User: How can a helical binder suit a site where charged side chains lie among nonpolar ones, across helices, strands and loops? The target is excinuclease ABC subunit B from Aliiruegeria, possibly a single domain, and the design is a 92-residue minibinder.

Target: MIPLIALLALAGCATPRESCLSTAQRELATIDKLIAETQANLARGYALQREYYTTSRVTMCAGSRRNSLAWNYCTVPETRVREEPVAIDRATEERKLRELKQTRKQAEAEAQQKIAYCEAKFPLK

Starting binder: NPLLRRIARLQRQIYRLIRRKQRLIRRIQRLQRRIKRLQKQKPSPDQKIAYAKAVIELERTFQAALRVQRQERRVERRYARLMRELERAQNQ

Co-folded model of the target and the binder:
């Protein structure tokens, strides 16, 4: 049904219309994700703080030599994340939620204008 | 000779993946610094949107780095397998 080559091509093949529409809605999608996270914090009673850090891993590498039986060893970076629960102030988090919903109203209106522009510029046939 | 060409191809692929991961890690670090700067700014609707965008882009970039890390490990395993095959061929 779907060969691996076709899957790779799909990863790179957004149409101009699809790209325009995706960009038009990016800010709204960002706000919606923040609303969902804030609602989850209120339901859980705490927030999750993500900390990104880099460690090292030793691996086989091909230093400057080619096709040698002797293995070269290199240190490569590895990125990791940990989540730490952090306390929330319920009143503050509820205020953040209200502000996000208010901001969403403006972002939705702006997205609708940009969507209309995309549809005029790249009409469906 | 065909085995040696395959090993060389895998070596180049591993280096390319490591460099891509390093670029993604540098972008993560830049996004972390940007988030810290935004946290020090006076709150405003624009500042909150910029902060949110940076946080989401950081997570997206991290997930891309994890995908590269998984691919790197897969290629490293293939490389090790071929190196063992080369050793066996030379001991005949």
């Amino acid at each position: 049904m779907i060969p691996l080559i076709a899957l790779l091509a799909l990863a790179g093949c957004a149409t101009p219309r699809e790209s325009c529409l995706s960009t038009a809605q990016r800010e709204l999608a960002t706000i919606d994700k923040l609303i969902a996270e804030t609602q989850a914090n209120l339901a859980r009673g705490y927030a999750l703080q993500r900390e990104y850090y880099t460690t090292s891993r030793v691996t086989m590498c091909a230093g400057s030599r080619r096709n040698s039986l002797a293995w070269n060893y290199c240190t490569v970076p590895e990125t990791r994340v940990r989540e730490e629960p952090v306390a929330i102030d319920r009143a503050t988090e509820e205020r953040k939620l209200r502000e996000l919903k208010q901001t969403r109203k403006q972002a939705e209106a702006e997205a609708q204008q940009k969507i209309a522009y995309c549809e005029a510029k790249f009409p469906l046939k | 000779n065909p085995l040696l060409r395959r090993i060389a191809r895998l070596q180049r692929q591993i280096y390319r993946l490591i460099r891509r991961k390093q670029r993604l890690i540098r972008r993560i670090q830049r996004l972390q610094r940007r988030i810290k700067r935004l946290q020090k700014q006076k709150p405003s609707p624009d500042q909150k949107i910029a902060y949110a965008k940076a946080v989401i882009e950081l997570e997206r970039t991290f997930q891309a780095a994890l995908r590269v890390q998984r691919q790197e490990r897969r290629v490293e395993r293939r490389y090790a397998r071929l190196m063992r095959e080369l050793e066996r061929a030379q001991n005949q």

Reply: It has to balance burying nonpolar surface against the cost of taking polar groups out of water. Every structure and binding outcome here is a computer prediction, not a measurement.

User: What does mutating the binder's glutamate 76 to leucine do, in helix 2?

Reply: The variant is predicted to bind far worse. Glu76 forms a salt bridge with target Arg57 and a hydrogen bond with target Thr59. Leucine can make neither, a likely cause, though the variant cannot be placed reliably on the target. The start remains the working design.

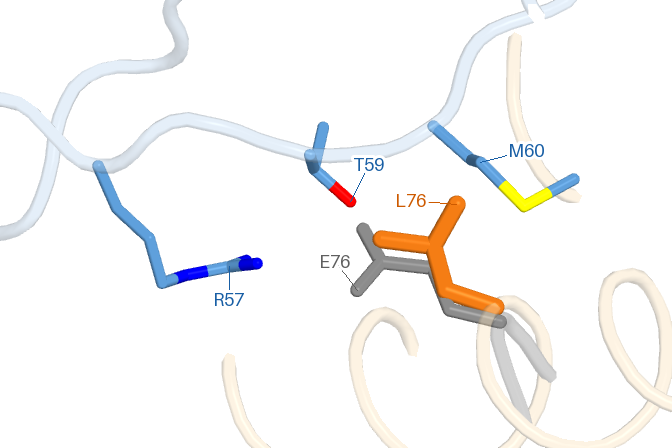
Glutamate 76 to leucine overlaid on the earlier pose, with the old side chain gray, the new orange, and target Arg57, Thr59 and Met60 blue. Each close-up shows one of several predicted models, with close polar atoms joined by dashes; the discussion ignores those that don't recur across predictions.

User: And lysine 48 to tyrosine, early in helix 2?

Reply: It comes out ahead in the prediction and joins the working design. Lys48 makes a salt bridge with target Glu99. Tyr48 hydrogen-bonds to that residue and also lies against target Lys96 and Leu100, so the ring probably helps by covering more surface while keeping a polar link.

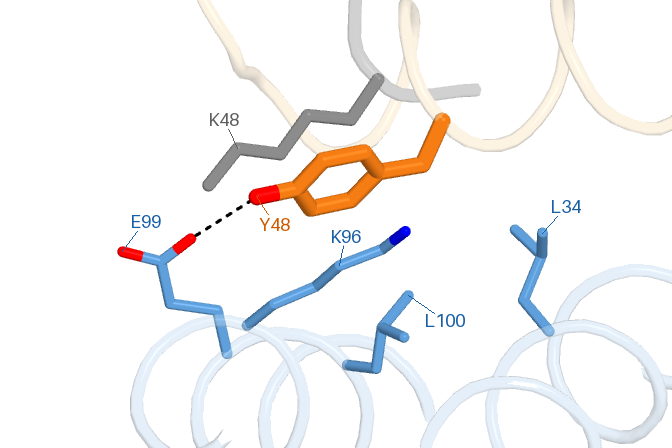
Lysine 48 to tyrosine, with target Lys96, Glu99 and Leu100.

User: What about phenylalanine 62 to tyrosine, further along?

Reply: Predicted binding is unchanged, so Phe62 stays. Either ring nestles against target Tyr52, Thr79, Arg80 and Val81, and the hydroxyl appears to add nothing.

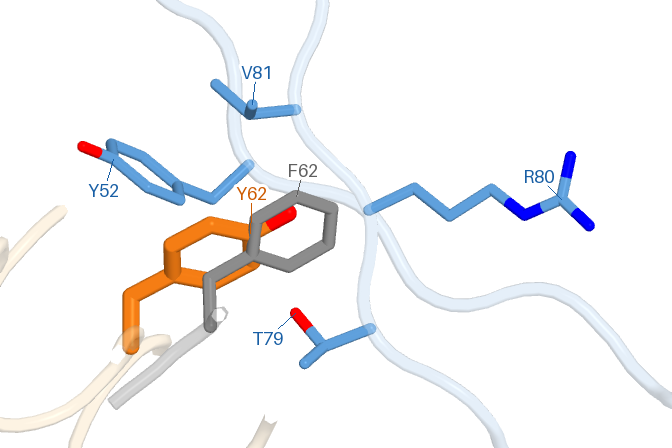
Phenylalanine 62 to tyrosine, with target Tyr52, Thr79, Arg80 and Val81.

User: How does glutamate 76 to aspartate fare?

Reply: It comes out level, and Glu76 is retained. The shorter acid loses target Thr59 but still pairs with target Arg57. Together with the leucine trial, this suggests that the charge matters most.

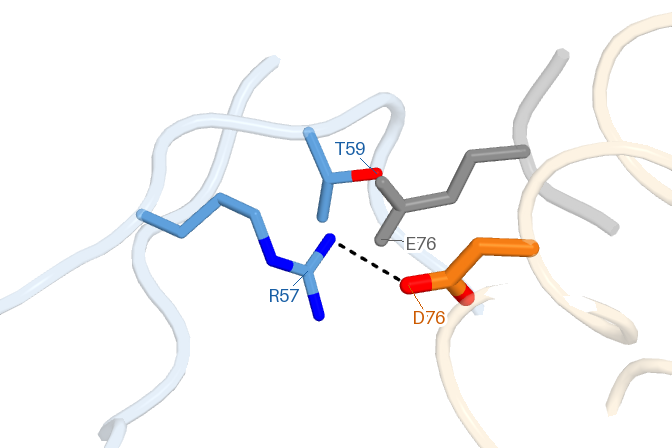
Glutamate 76 to aspartate, with target Arg57 and Thr59.

User: And phenylalanine 62 to leucine?

Reply: That falls far behind in the prediction and is dropped. Of the ring's target partners, leucine keeps only Val81, and binder Gln32 and Leu58 lose contacts with target Tyr52. A broad aromatic face seems to hold this region together.

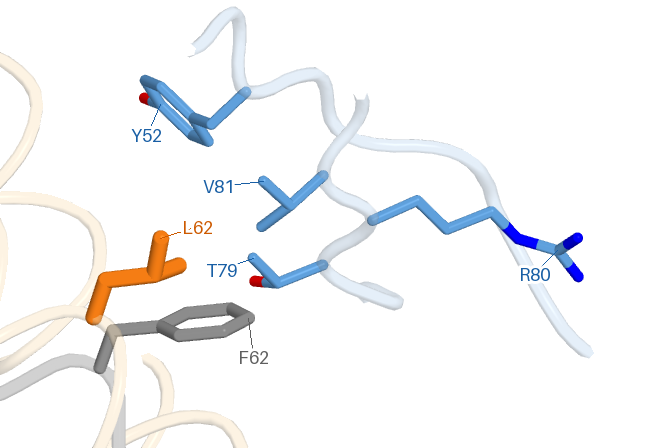
Phenylalanine 62 to leucine, with target Tyr52, Thr79, Arg80 and Val81.

User: In helix 1, what does tyrosine 15 to phenylalanine do?

Reply: The prediction hardly moves, so Tyr15 stays. In the working design it only grazes target Ala62, and phenylalanine finds no lasting contact, so there is apparently little to lose.

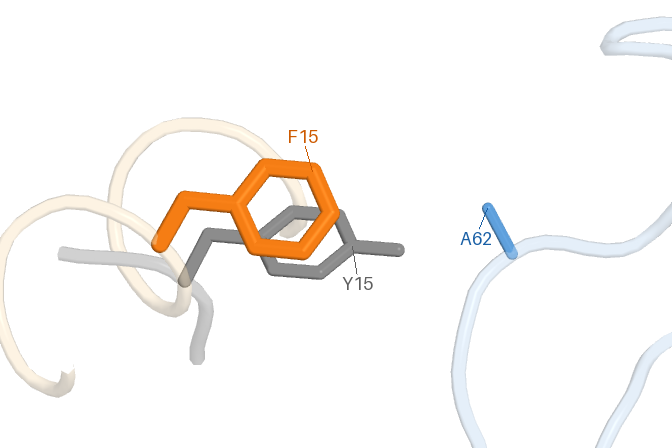
Tyrosine 15 to phenylalanine, with target Ala62.

User: What about alanine 65 to aspartate, in helix 2?

Reply: It is predicted to bind about as well, and is not adopted. Both residues just brush target Thr79. Binder Gln69 loses its hydrogen bond to that residue's backbone, without evident cost.

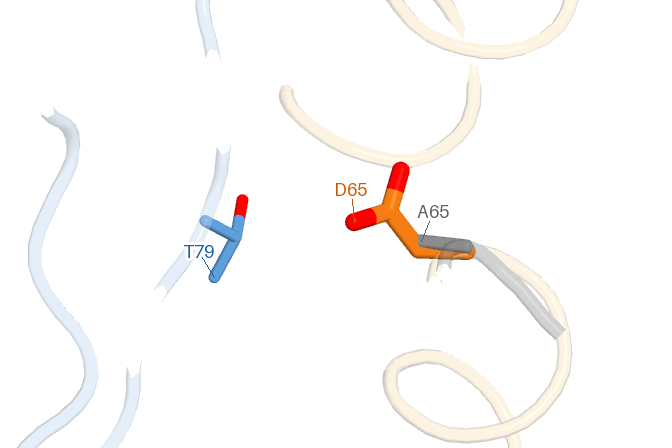
Alanine 65 to aspartate, with target Thr79.

User: And alanine 65 to serine?

Reply: This trial is also a tie, leaving Ala65 in place. Serine scarcely reaches target Thr79, and its hydroxyl gains no target partner.

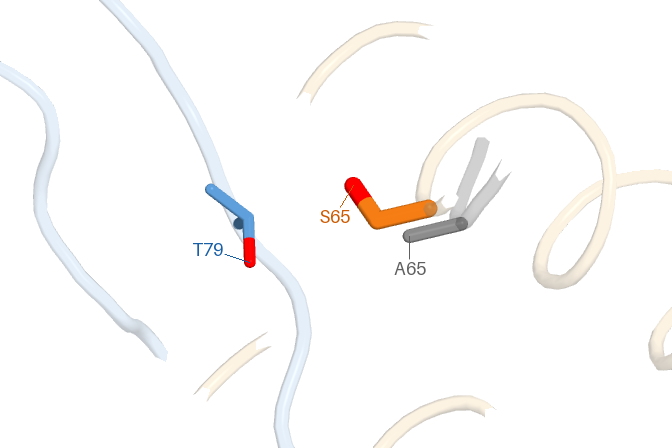
Alanine 65 to serine, with target Thr79.

User: How does glutamate 72 to tryptophan fare, on the same helix?

Reply: It is predicted to bind worse, so Glu72 stays. A salt bridge with target Arg57 gives way to glancing contact with target Arg57 and Thr59. The large ring apparently buries too little to replace the charge pair.

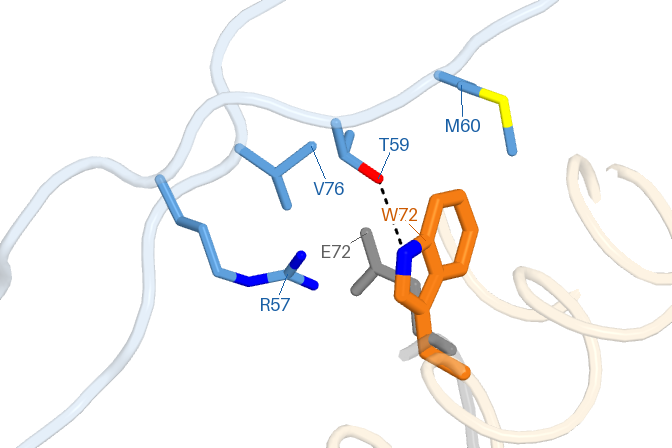
Glutamate 72 to tryptophan, with target Arg57 and Thr59.

User: What of isoleucine 49 to leucine, facing the target's helices?

Reply: The two come out even, and Ile49 remains. Both rest on target Ile31, which seems indifferent to where the side chain branches.

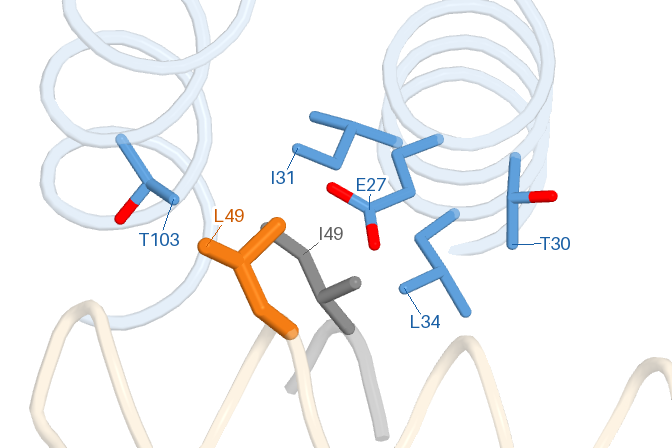
Isoleucine 49 to leucine, with target Glu27, Ile31 and Thr103.

User: And isoleucine 56 to glutamate, two turns along?

Reply: Binding is predicted to be better, and Glu56 joins Tyr48 in the working design. Isoleucine merely leans on target Lys33, whereas glutamate forms a salt bridge with it and a hydrogen bond with target Thr30. Binder Glu59 also regains a hydrogen bond to target Tyr52. An acid probably suits this polar patch better than a hydrocarbon does.

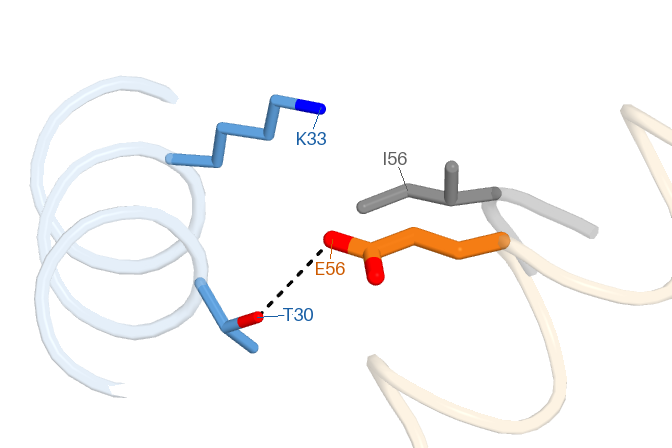
Isoleucine 56 to glutamate, with target Thr30 and Lys33.

User: What does isoleucine 25 to phenylalanine do, in helix 1?

Reply: It comes out behind in the prediction and is set aside. Ile25 sits on target Pro77 and Thr79; the ring keeps Thr79 but trades Pro77 for target Tyr53 and Thr54. Binder Ile28 loses target Thr79, and binder Gln32 its hydrogen bond to the backbone of target Tyr52, suggesting that the bulk unsettles its neighbors.

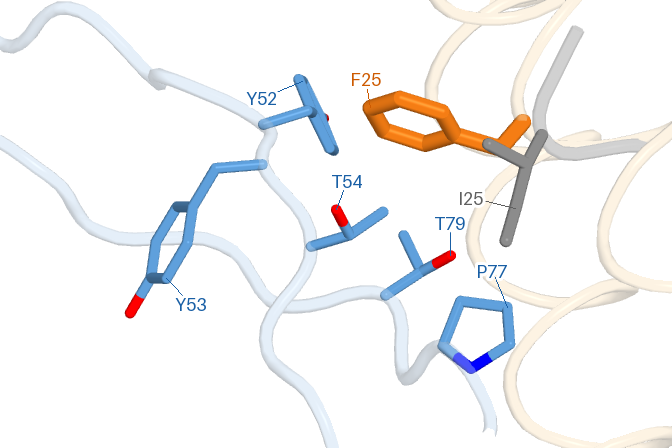
Isoleucine 25 to phenylalanine, with target Tyr53, Thr54, Pro77 and Thr79.

User: And glutamine 69 to glutamate, in helix 2?

Reply: No real change is predicted, so Gln69 stays. The acid gains a salt bridge with target Arg80, but gives up the backbone hydrogen bond to target Thr79 and sits near the like charge of target Glu78. These effects may cancel.

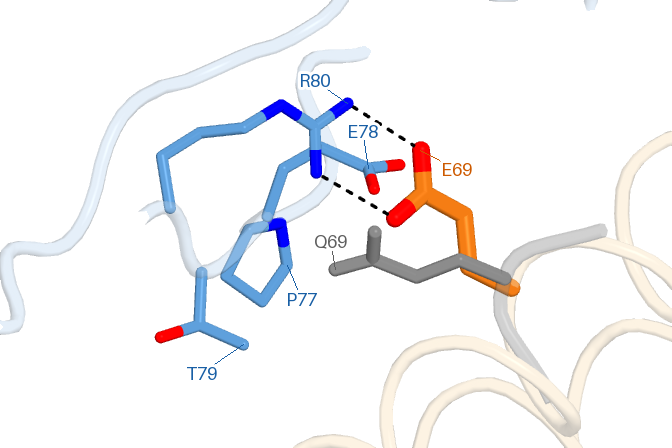
Glutamine 69 to glutamate, with target Glu78, Thr79 and Arg80.

User: What about alanine 80 to arginine, later in that helix?

Reply: It comes out level and is not kept. Arginine settles against target Met60, which alanine hardly reaches, but binder Glu76 loses its packing against target Thr59, perhaps offsetting the gain.

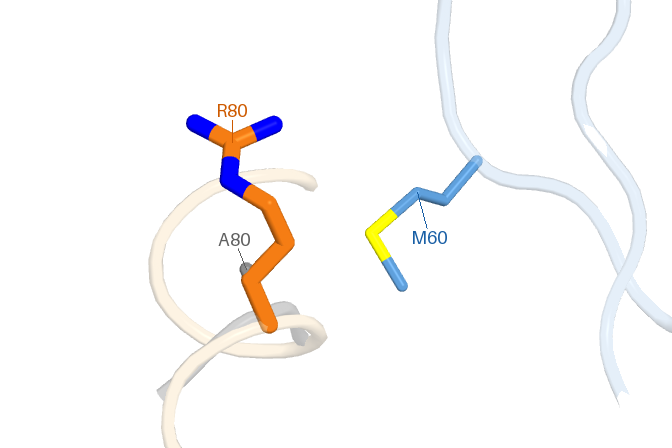
Alanine 80 to arginine, with target Met60.

User: How does glutamate 72 to valine fare?

Reply: Worse binding is predicted, and Glu72 again remains. Valine only skims target Arg57. Since small and large uncharged replacements both fall behind, the lost salt bridge is the likely cause.

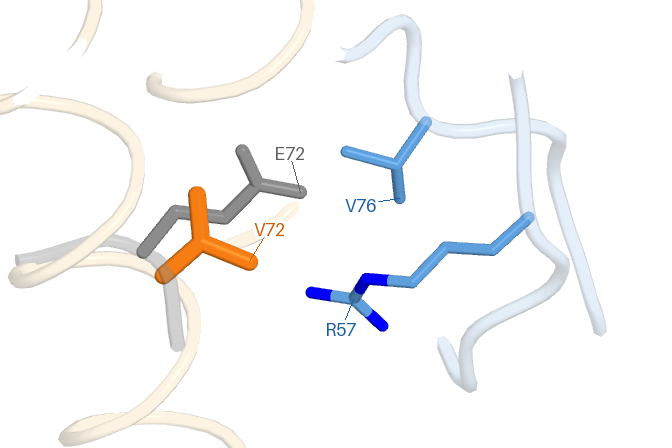
Glutamate 72 to valine, with target Arg57 and Val76.

User: And tyrosine 15 to glutamine?

Reply: The prediction is much the same, so Tyr15 stays. Its faint touch on target Ala62 disappears, as with phenylalanine, suggesting that this position contributes little.

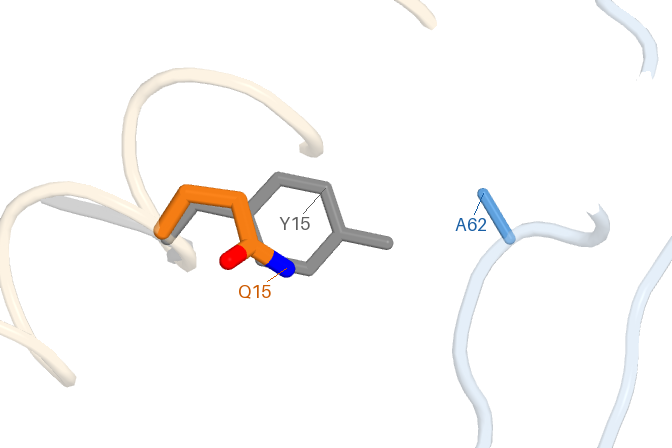
Tyrosine 15 to glutamine, with target Ala62.

User: What does leucine 4 to phenylalanine do, at the start of helix 1?

Reply: It ties with the working design, which keeps Leu4. Leucine lies against Asn67 in a target loop, while the ring makes no persistent contact.

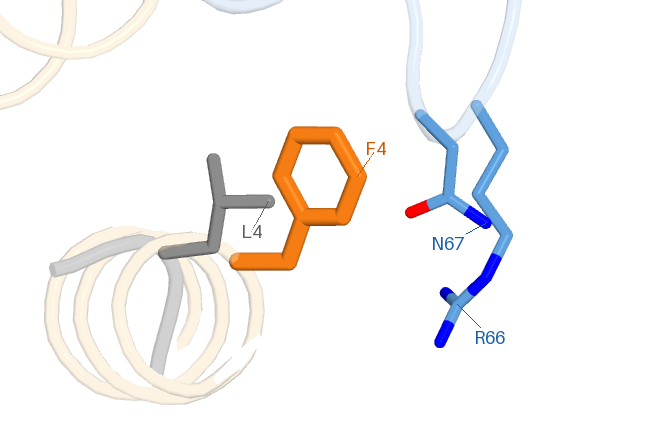
Leucine 4 to phenylalanine, with target Arg66 and Asn67.

User: And leucine 4 to asparagine?

Reply: Predicted binding holds steady, and the mutation is not carried forward. Asparagine makes only marginal contact with target Asn67, so leucine's packing there looks dispensable.

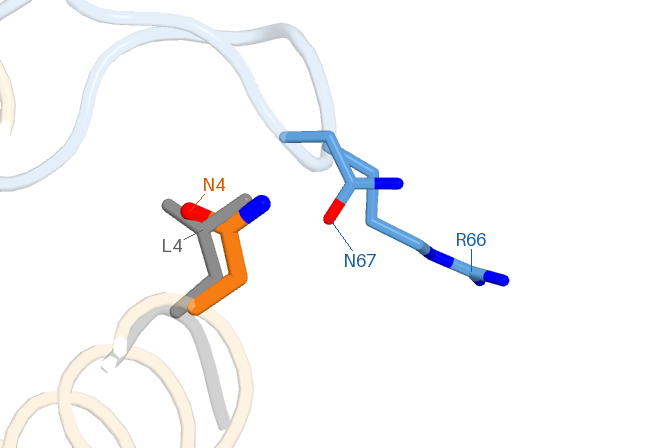
Leucine 4 to asparagine, with target Arg66 and Asn67.

User: What about glutamate 56 to leucine?

Reply: This comes out behind in the prediction, so Glu56 stays. Leucine touches target Thr30 but loses the hydrogen bond to it and the salt bridge with target Lys33. Like the comparison with isoleucine, this points to a preference for polar pairing.

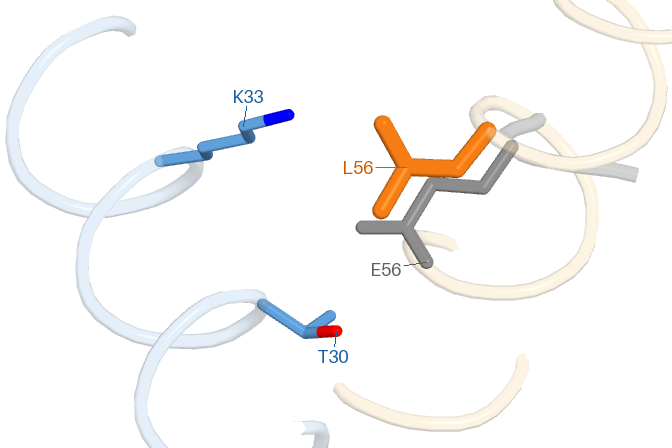
Glutamate 56 to leucine, with target Thr30 and Lys33.

User: Which design is best overall?

Reply: The one combining lysine 48 to tyrosine with isoleucine 56 to glutamate. It is predicted to bind far better than the start, with a confidently modelled interface.

Its sequence: NPLLRRIARLQRQIYRLIRRKQRLIRRIQRLQRRIKRLQKQKPSPDQYIAYAKAVEELERTFQAALRVQRQERRVERRYARLMRELERAQNQ

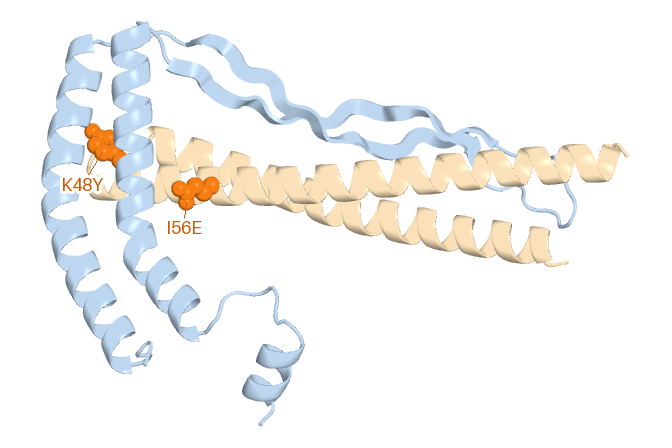
The whole final complex, with the target pale blue, the binder pale orange, and binder Tyr48 and Glu56 as orange spheres.

User: So what does this target want from a binder?

Reply: Along the target's strands, the predictions favor an aromatic ring at binder position 62, against target Tyr52, Thr79, Arg80 and Val81. They also favor acids at binder positions 72 and 76 facing target Arg57, with either length serving at 76. Along the target's helices, they favor tyrosine at binder position 48, against target Lys96, Glu99 and Leu100, and glutamate at 56, paired with target Thr30 and Lys33.

Binder positions 4, 15, 49, 65, 69 and 80 tolerate the substitutions tried, without gain. The predictions argue against hydrophobic replacements for the acids at 56, 72 and 76, against shrinking the ring at 62 to leucine, and against enlarging binder Ile25 to phenylalanine.